User: The target is an oxidoreductase FAD/NAD(P)-binding domain-containing protein from Ecdysozoa.

Target sequence: MIAGGTGITPMLQIITAILKNVDDKTRISLLFGNQSEEDILCRKELDDLASMHSDRFTVRYTVDRPPENWKFSVGFVNDEMIKEHLPPPSDDSAVFMCGPPPMITFACNPSLDRLGYSVNNRFNF

Starting minibinder: MSMREKIKLLRELPKDVEALIAEKKAAGEKEVSEEIIEEFVKKYSGLHSAIVIAMLRMKEKNL

This is the structural model for those sequences.
């Protein structure tokens, strides 16, 4: 999953539904981009879910303007962030995207193309 | 079912959602209500039902 800003809302809904279903073994990796740490919506909920469901859910943040001692990524979503944090391209994996259209068009899709993610396995909200 | 089979079904979901929206628009509906969502979602299960709900809620305001 790749989310930007308020695009986290549909993502959190899907994440919550999957994690509440103990019979669903789907693994979720979320890359969530915002302008600054203070702009990260639902961070407590996401961090709590990642802690409670560490076997099925991981979250990574990227911000354009990081605070001091920032432990996560910096800048727009790129090839390295996707390669490090998302599962490799496969017909056994899907990429969900929701966020600002410029982020999807100019950051996410170009990186996914270069990394070999099939367009048929991408799902934009 | 396998994850590969789950992903094959995911590819059909945008078409199914668009077909429902076109049907409701042609019938004169002004919005995708929770009742419409609940009825439509019944033909899906697990991961696919969660995704269909999210897709329909993104479109709820724009019939």
């Amino acid at each position: 999953m790749i989310a930007g800003g308020t695009g986290i809302t549909p993502m959190l809904q899907i994440i919550t539904a999957i994690l509440k279903n103990v019979d669903d073994k789907t693994r979720i990796s979320l890359l969530f981009g915002n302008q600054s740490e203070e702009d990260i919506l639902c961070r407590k909920e996401l961090d709590d879910l990642a802690s409670m469901h560490s076997d099925r859910f991981t979250v990574r943040y990227t911000v354009d303007r990081p605070p001091e001692n920032w432990k996560f990524s910096v800048g727009f979503v790129n090839d390295e962030m996707i390669k490090e944090h998302l599962p490799p391209p496969s017909d056994d994996s899907a990429v969900f995207m929701c966020g600002p259209p410029p982020m999807i068009t100019f950051a996410c899709n170009p990186s996914l193309d270069r990394l070999g993610y099939s367009v048929n396995n991408r799902f934009n909200f | 079912m396998s994850m590969r089979e789950k992903i094959k079904l995911l590819r059909e979901l945008p078409k199914d959602v668009e077909a429902l929206i076109a049907e409701k628009k042609a019938a004169g509906e002004k919005e995708v209500s929770e009742e419409i969502i609940e009825e439509f979602v019944k033909k899906y299960s697990g991961l696919h039902s969660a995704i269909v709900i999210a897709m329909l809620r993104m479109k709820e305001k724009n019939l």

Model: All structures and binding outcomes here are computer predictions, not measurements.

User: Binder M58 has no reliable contacts, since the starting design has no credible docked position. Should I expect M58→V to change binding?

Model: Predicted binding stays about the same, and the binder still finds no definite place on the target.

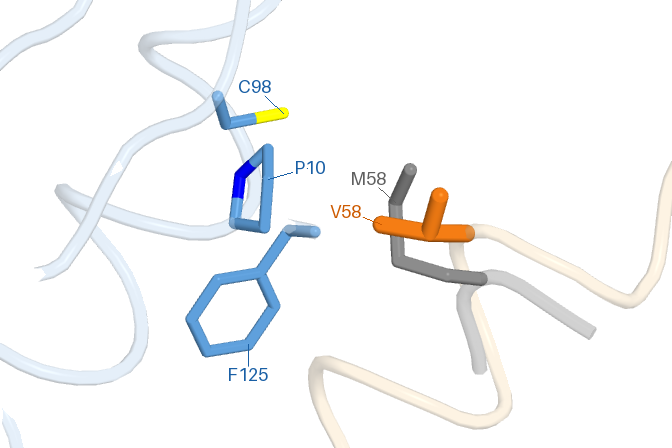
M58→V near target P10, C98 and F125, with old side chains gray, new ones orange and target residues blue. Dashes in these pictures mark polar contacts in a single prediction; a bond that most other predictions lack is treated as absent in the text.

User: Would P14→R/L47→M/M55→A, also at positions without established contacts, mature affinity?

Model: Yes, predicted affinity rises greatly, and this becomes the template. In helix 1, R14 hydrogen-bonds to target N120 and the backbones of N120 and R122, and lies against F123. In helix 3, M47 meets target I18 and A55 meets F125. Removing a proline may also steady helix 1, but this round cannot apportion credit.

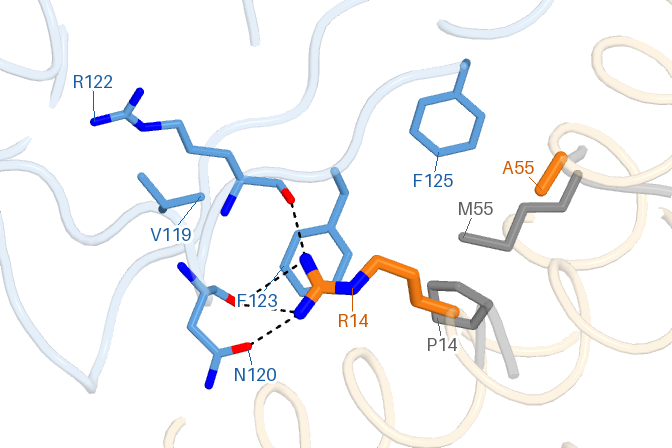
P14→R and M55→A beside target N120, R122, F123 and F125.

User: M3 touches target T26 and D92, K6 bonds to D24 and T26, and A55 touches F125. Does binding survive M3→F/K6→Y/A55→S?

Model: No, it is predicted to weaken sharply, with no dependable pose. Tyrosine cannot replace lysine's salt bridge to D24, which is one possible cause.

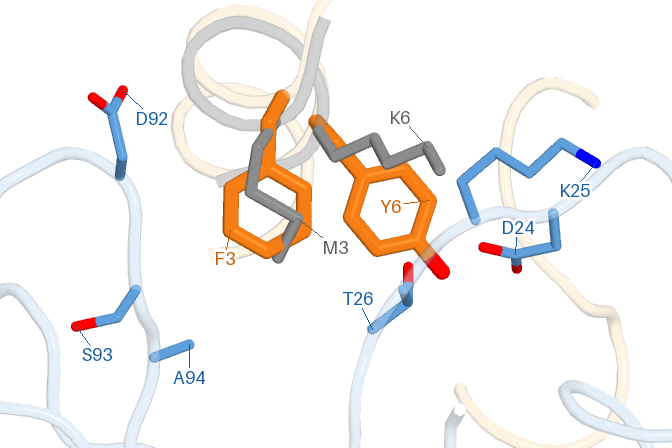
M3→F and K6→Y near target D24, T26 and D92.

User: What's the verdict on A55→V alone, where alanine rests on target F125?

Model: Unfavourable, with weaker predicted binding. Valine still touches F125, but binder A54 loses that ring and R14 loses a hydrogen bond to target N120. Branching so close to the backbone may nudge the helix.

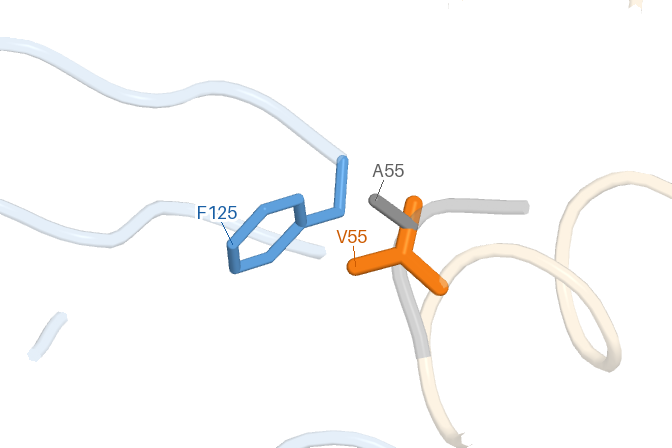
A55→V beside target F125.

User: I7 nestles against target D92, S93 and A94. Should I expect I7→Y to change binding?

Model: Yes, much for the worse in the prediction, and docking becomes uncertain. The ring is probably too large for a spot so close against this loop.

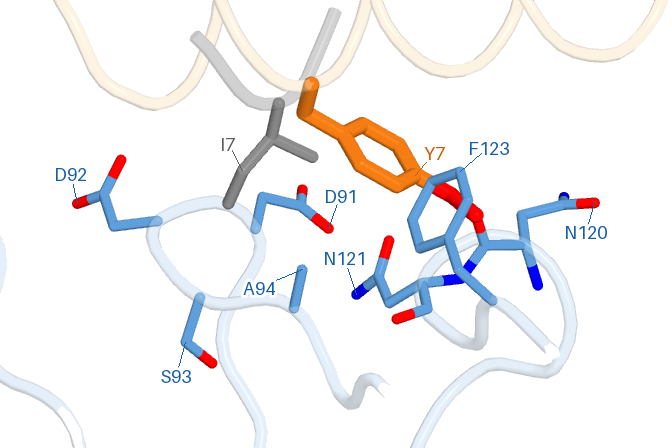
I7→Y by target D92, S93 and A94.

User: Would I7→Q/L10→V mature affinity? I7 sits on that loop, and L10 on target F96 and F123.

Model: No, predicted affinity erodes severely and no reliable pose remains. Glutamine is polar and valine shorter, so either could spoil the nonpolar packing.

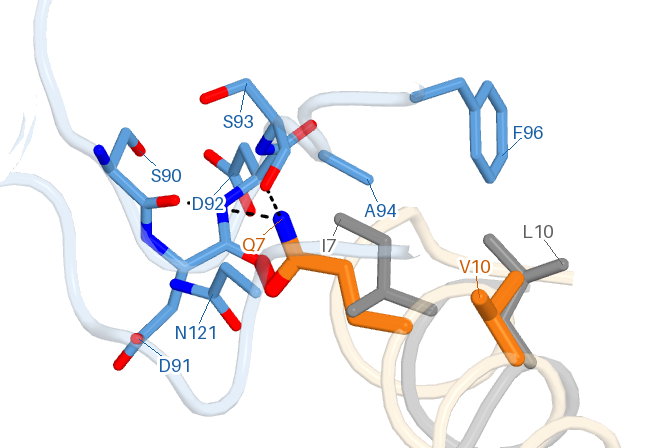
I7→Q/L10→V near target D92, S93, A94 and F96.

User: A55 contacts target F125. Does binding survive A55→M, which restores the starting residue?

Model: Yes, and predicted binding improves greatly, making this the template. The partner is still F125, but flexible, unbranched methionine plausibly covers the ring better than alanine or valine. The earlier gain therefore probably came from R14, M47 or both.

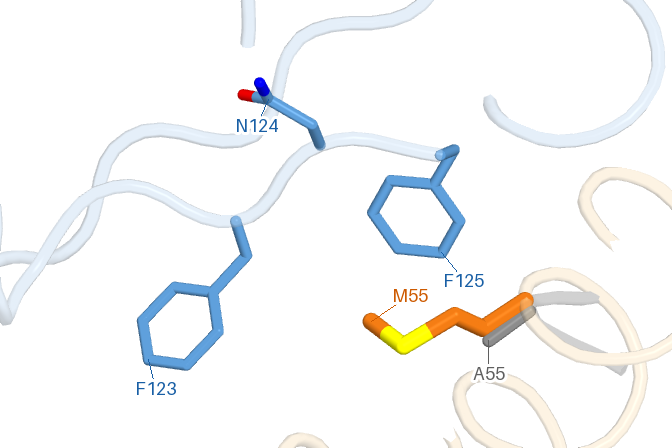
A55→M beside target F123, N124 and F125.

User: A54 touches target P10, I14 and F125, while K59 hydrogen-bonds to the N124 backbone. What's the verdict on A54→S/K59→L?

Model: Unfavourable: computed binding weakens. S54 keeps only F125, and L59 has no lasting partner. Binder H48 gains target A17, I18 and N21, while M47 leaves I18 and M58 leaves P10, suggesting that helix 3 shifts.

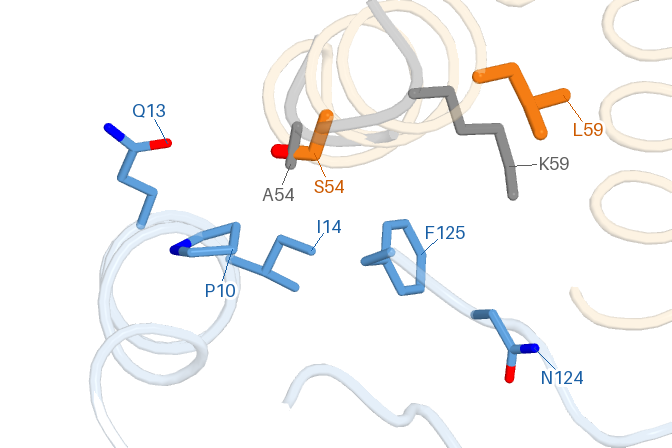
A54→S/K59→L near target P10, I14, N124 and F125.

User: K6 bonds to target D24 and T26, and L10 lies on F96 and F123. Should I expect K6→I/L10→V to change binding?

Model: Yes, the predicted loss is large, and the binder no longer docks convincingly. Both the lost charge and the shorter reach toward the rings could contribute.

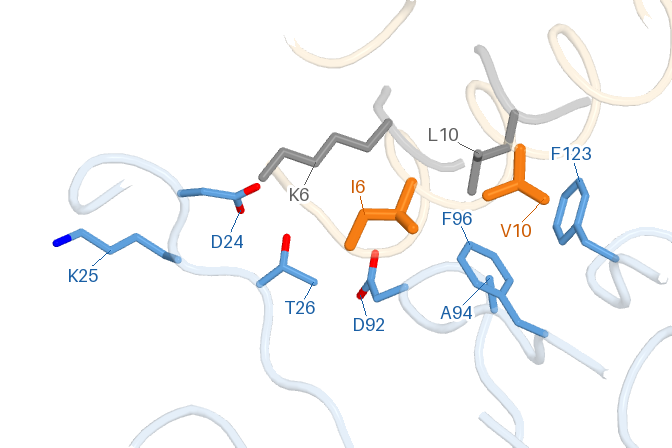
K6→I/L10→V overlaid on the template's pose, near target D24, T26, F96 and F123.

User: M3 touches target T26 and D92, R4 forms a salt bridge with D92, and I51 contacts I14, F96 and F125. Would M3→I/R4→Y/I51→Y mature affinity?

Model: No, modelled affinity falls steeply. I3 keeps its partners, but Y4 trades the salt bridge for contact with target D91. Y51 adds target F123, and A50 gains I14, yet K6 loses its bond to T26, A54 loses I14 and M58 loses P10. Tyrosine at 51 may wedge the surfaces apart, though its effect is not isolated.

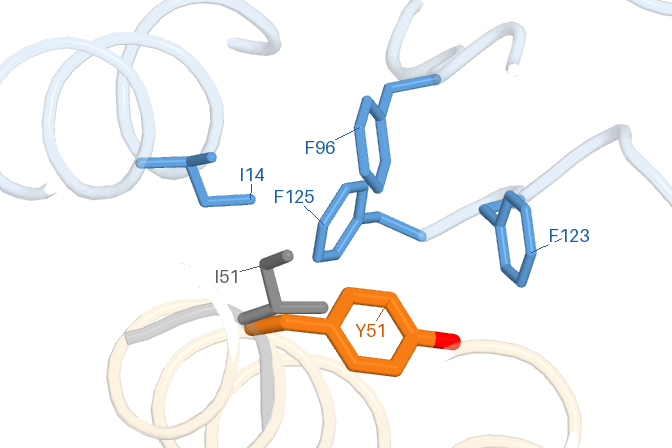
I51→Y among target I14, F96, F123 and F125.

User: K6 holds target D24 and T26, while R14 engages N120, R122 and F123. Does binding survive K6→D/R14→Y?

Model: No, it is predicted to be far weaker. D6 makes no stable contact, perhaps repelled by target D24. Y14 keeps F123 but exchanges arginine's hydrogen bonds for one to the N124 backbone. Binder R11 picks up the N120 backbone, while M3 loses T26 and I51 loses F125.

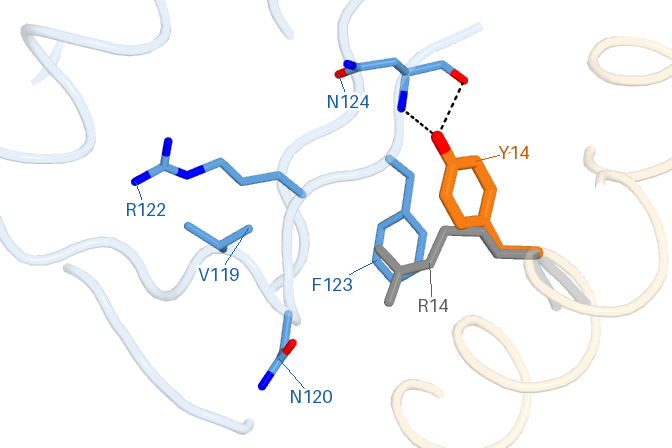
R14→Y near target N120, R122, F123 and N124.

User: What's the verdict on I7→Q/L10→M, with I7 on the target's D92 loop and L10 on F96 and F123?

Model: Strongly unfavourable in the prediction, with no trustworthy pose. Glutamine at 7 fares poorly alongside either valine or methionine at 10, which casts suspicion on it without clearing those mutations.

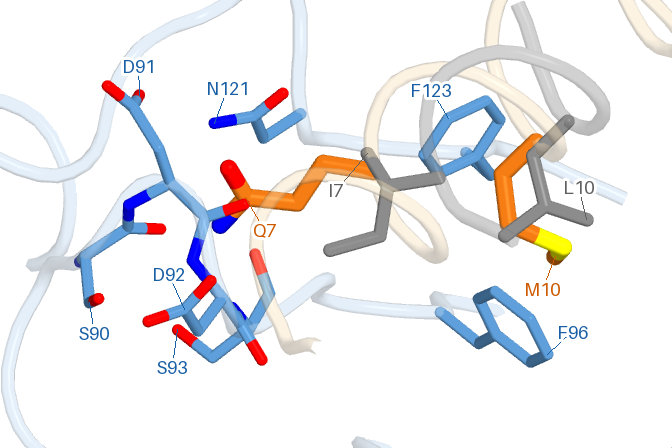
I7→Q/L10→M overlaid on the template's pose, near target D92, S93, F96 and F123.

User: A54 touches target P10, I14 and F125, and M58 touches P10, C98 and F125. Should I expect A54→T/M58→E to change binding?

Model: No, predicted binding is essentially intact, and the template stays. T54 keeps alanine's partners. E58 loses C98 but retains P10 and F125, presumably through its nonpolar stem.

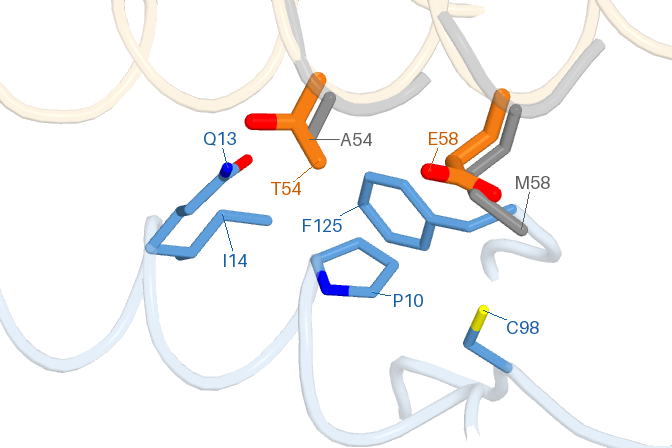
A54→T/M58→E near target P10, I14, C98 and F125.

User: Would A54→V/M58→E, replacing those same residues by target P10 and F125, mature affinity?

Model: Yes, predicted affinity improves, and this becomes the template. V54 adds target Q13 to P10, I14 and F125, while E58 behaves as before. Only position 54 differs from the previous round, so valine earns the credit over threonine, probably because a methyl suits this greasy patch better than a hydroxyl.

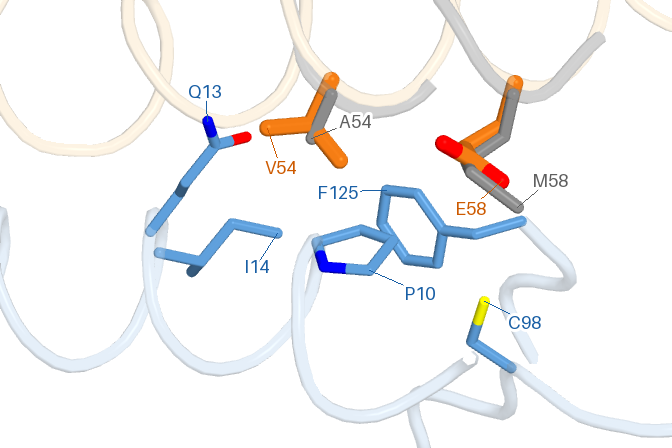
A54→V/M58→E near target P10, Q13, I14 and F125.

User: M3 touches target T26 and D92, R4 pairs with D92, and V54 contacts P10, Q13, I14 and F125. Does binding survive M3→N/R4→S/V54→T?

Model: No, computed binding weakens. N3 loses T26, S4 offers D92 a backbone hydrogen bond instead of a salt bridge, and T54 loses Q13. Each loss could contribute.

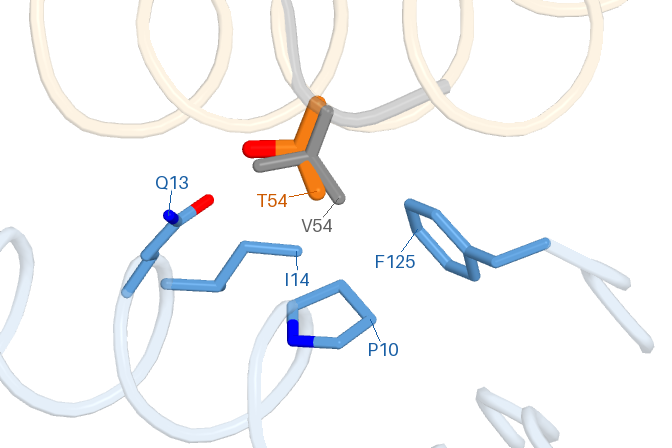
V54→T beside target P10, Q13, I14 and F125.

User: R11 hydrogen-bonds to target N121 and leans on F123, and V54 sits in the patch around P10. What's the verdict on R11→I/V54→F?

Model: Unfavourable, with much weaker predicted binding. I11 keeps F123 but loses the hydrogen bond. F54 keeps valine's partners, yet E58 loses target P10 and K59 loses N124, so the ring may push helix 3 outward.

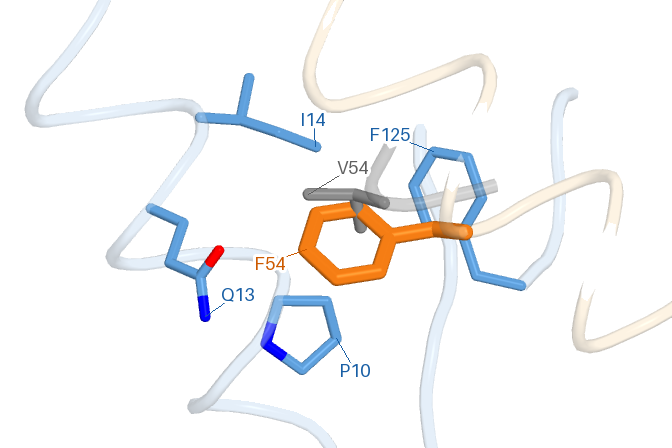
V54→F beside target P10, Q13, I14 and F125.

User: Which design comes out best, and what does this target want?

Model: The best carries P14→R/L47→M/A54→V/M58→E, with a confidently modelled interface and far better predicted binding than the start.

Final sequence: MSMREKIKLLRELRKDVEALIAEKKAAGEKEVSEEIIEEFVKKYSGMHSAIVIVMLREKEKNL

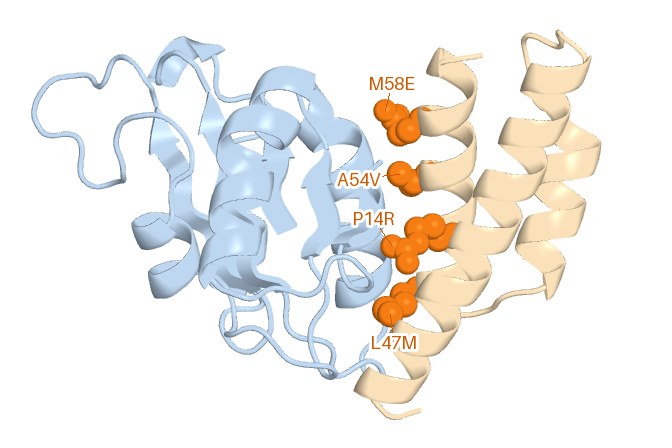
The final complex, with the target pale blue, the binder pale orange and side chains that differ from the start as orange spheres.

The predictions favor a closely fitted nonpolar core. In helix 1, binder I7 meets the target's D92 loop and L10 meets F96 and F123. In helix 3, M47 covers target I18, I51 contacts I14, F96 and F125, V54 fills the patch by P10 and Q13, and flexible M55 lies on F125. Position 58 appears to tolerate glutamate.

Around that core, they favor long, positively charged side chains: binder R4 for target D92, K6 for D24 and T26, R11 for N121, R14 for the N120 and R122 backbones, and K59 for the N124 backbone.

They disfavor tyrosine at 7 and alanine or valine at 55. Less certainly, because these mutations came in groups, they argue against rings at 51 or 54, polar residues at 7 or 54, replacing L10, and removing those positive charges.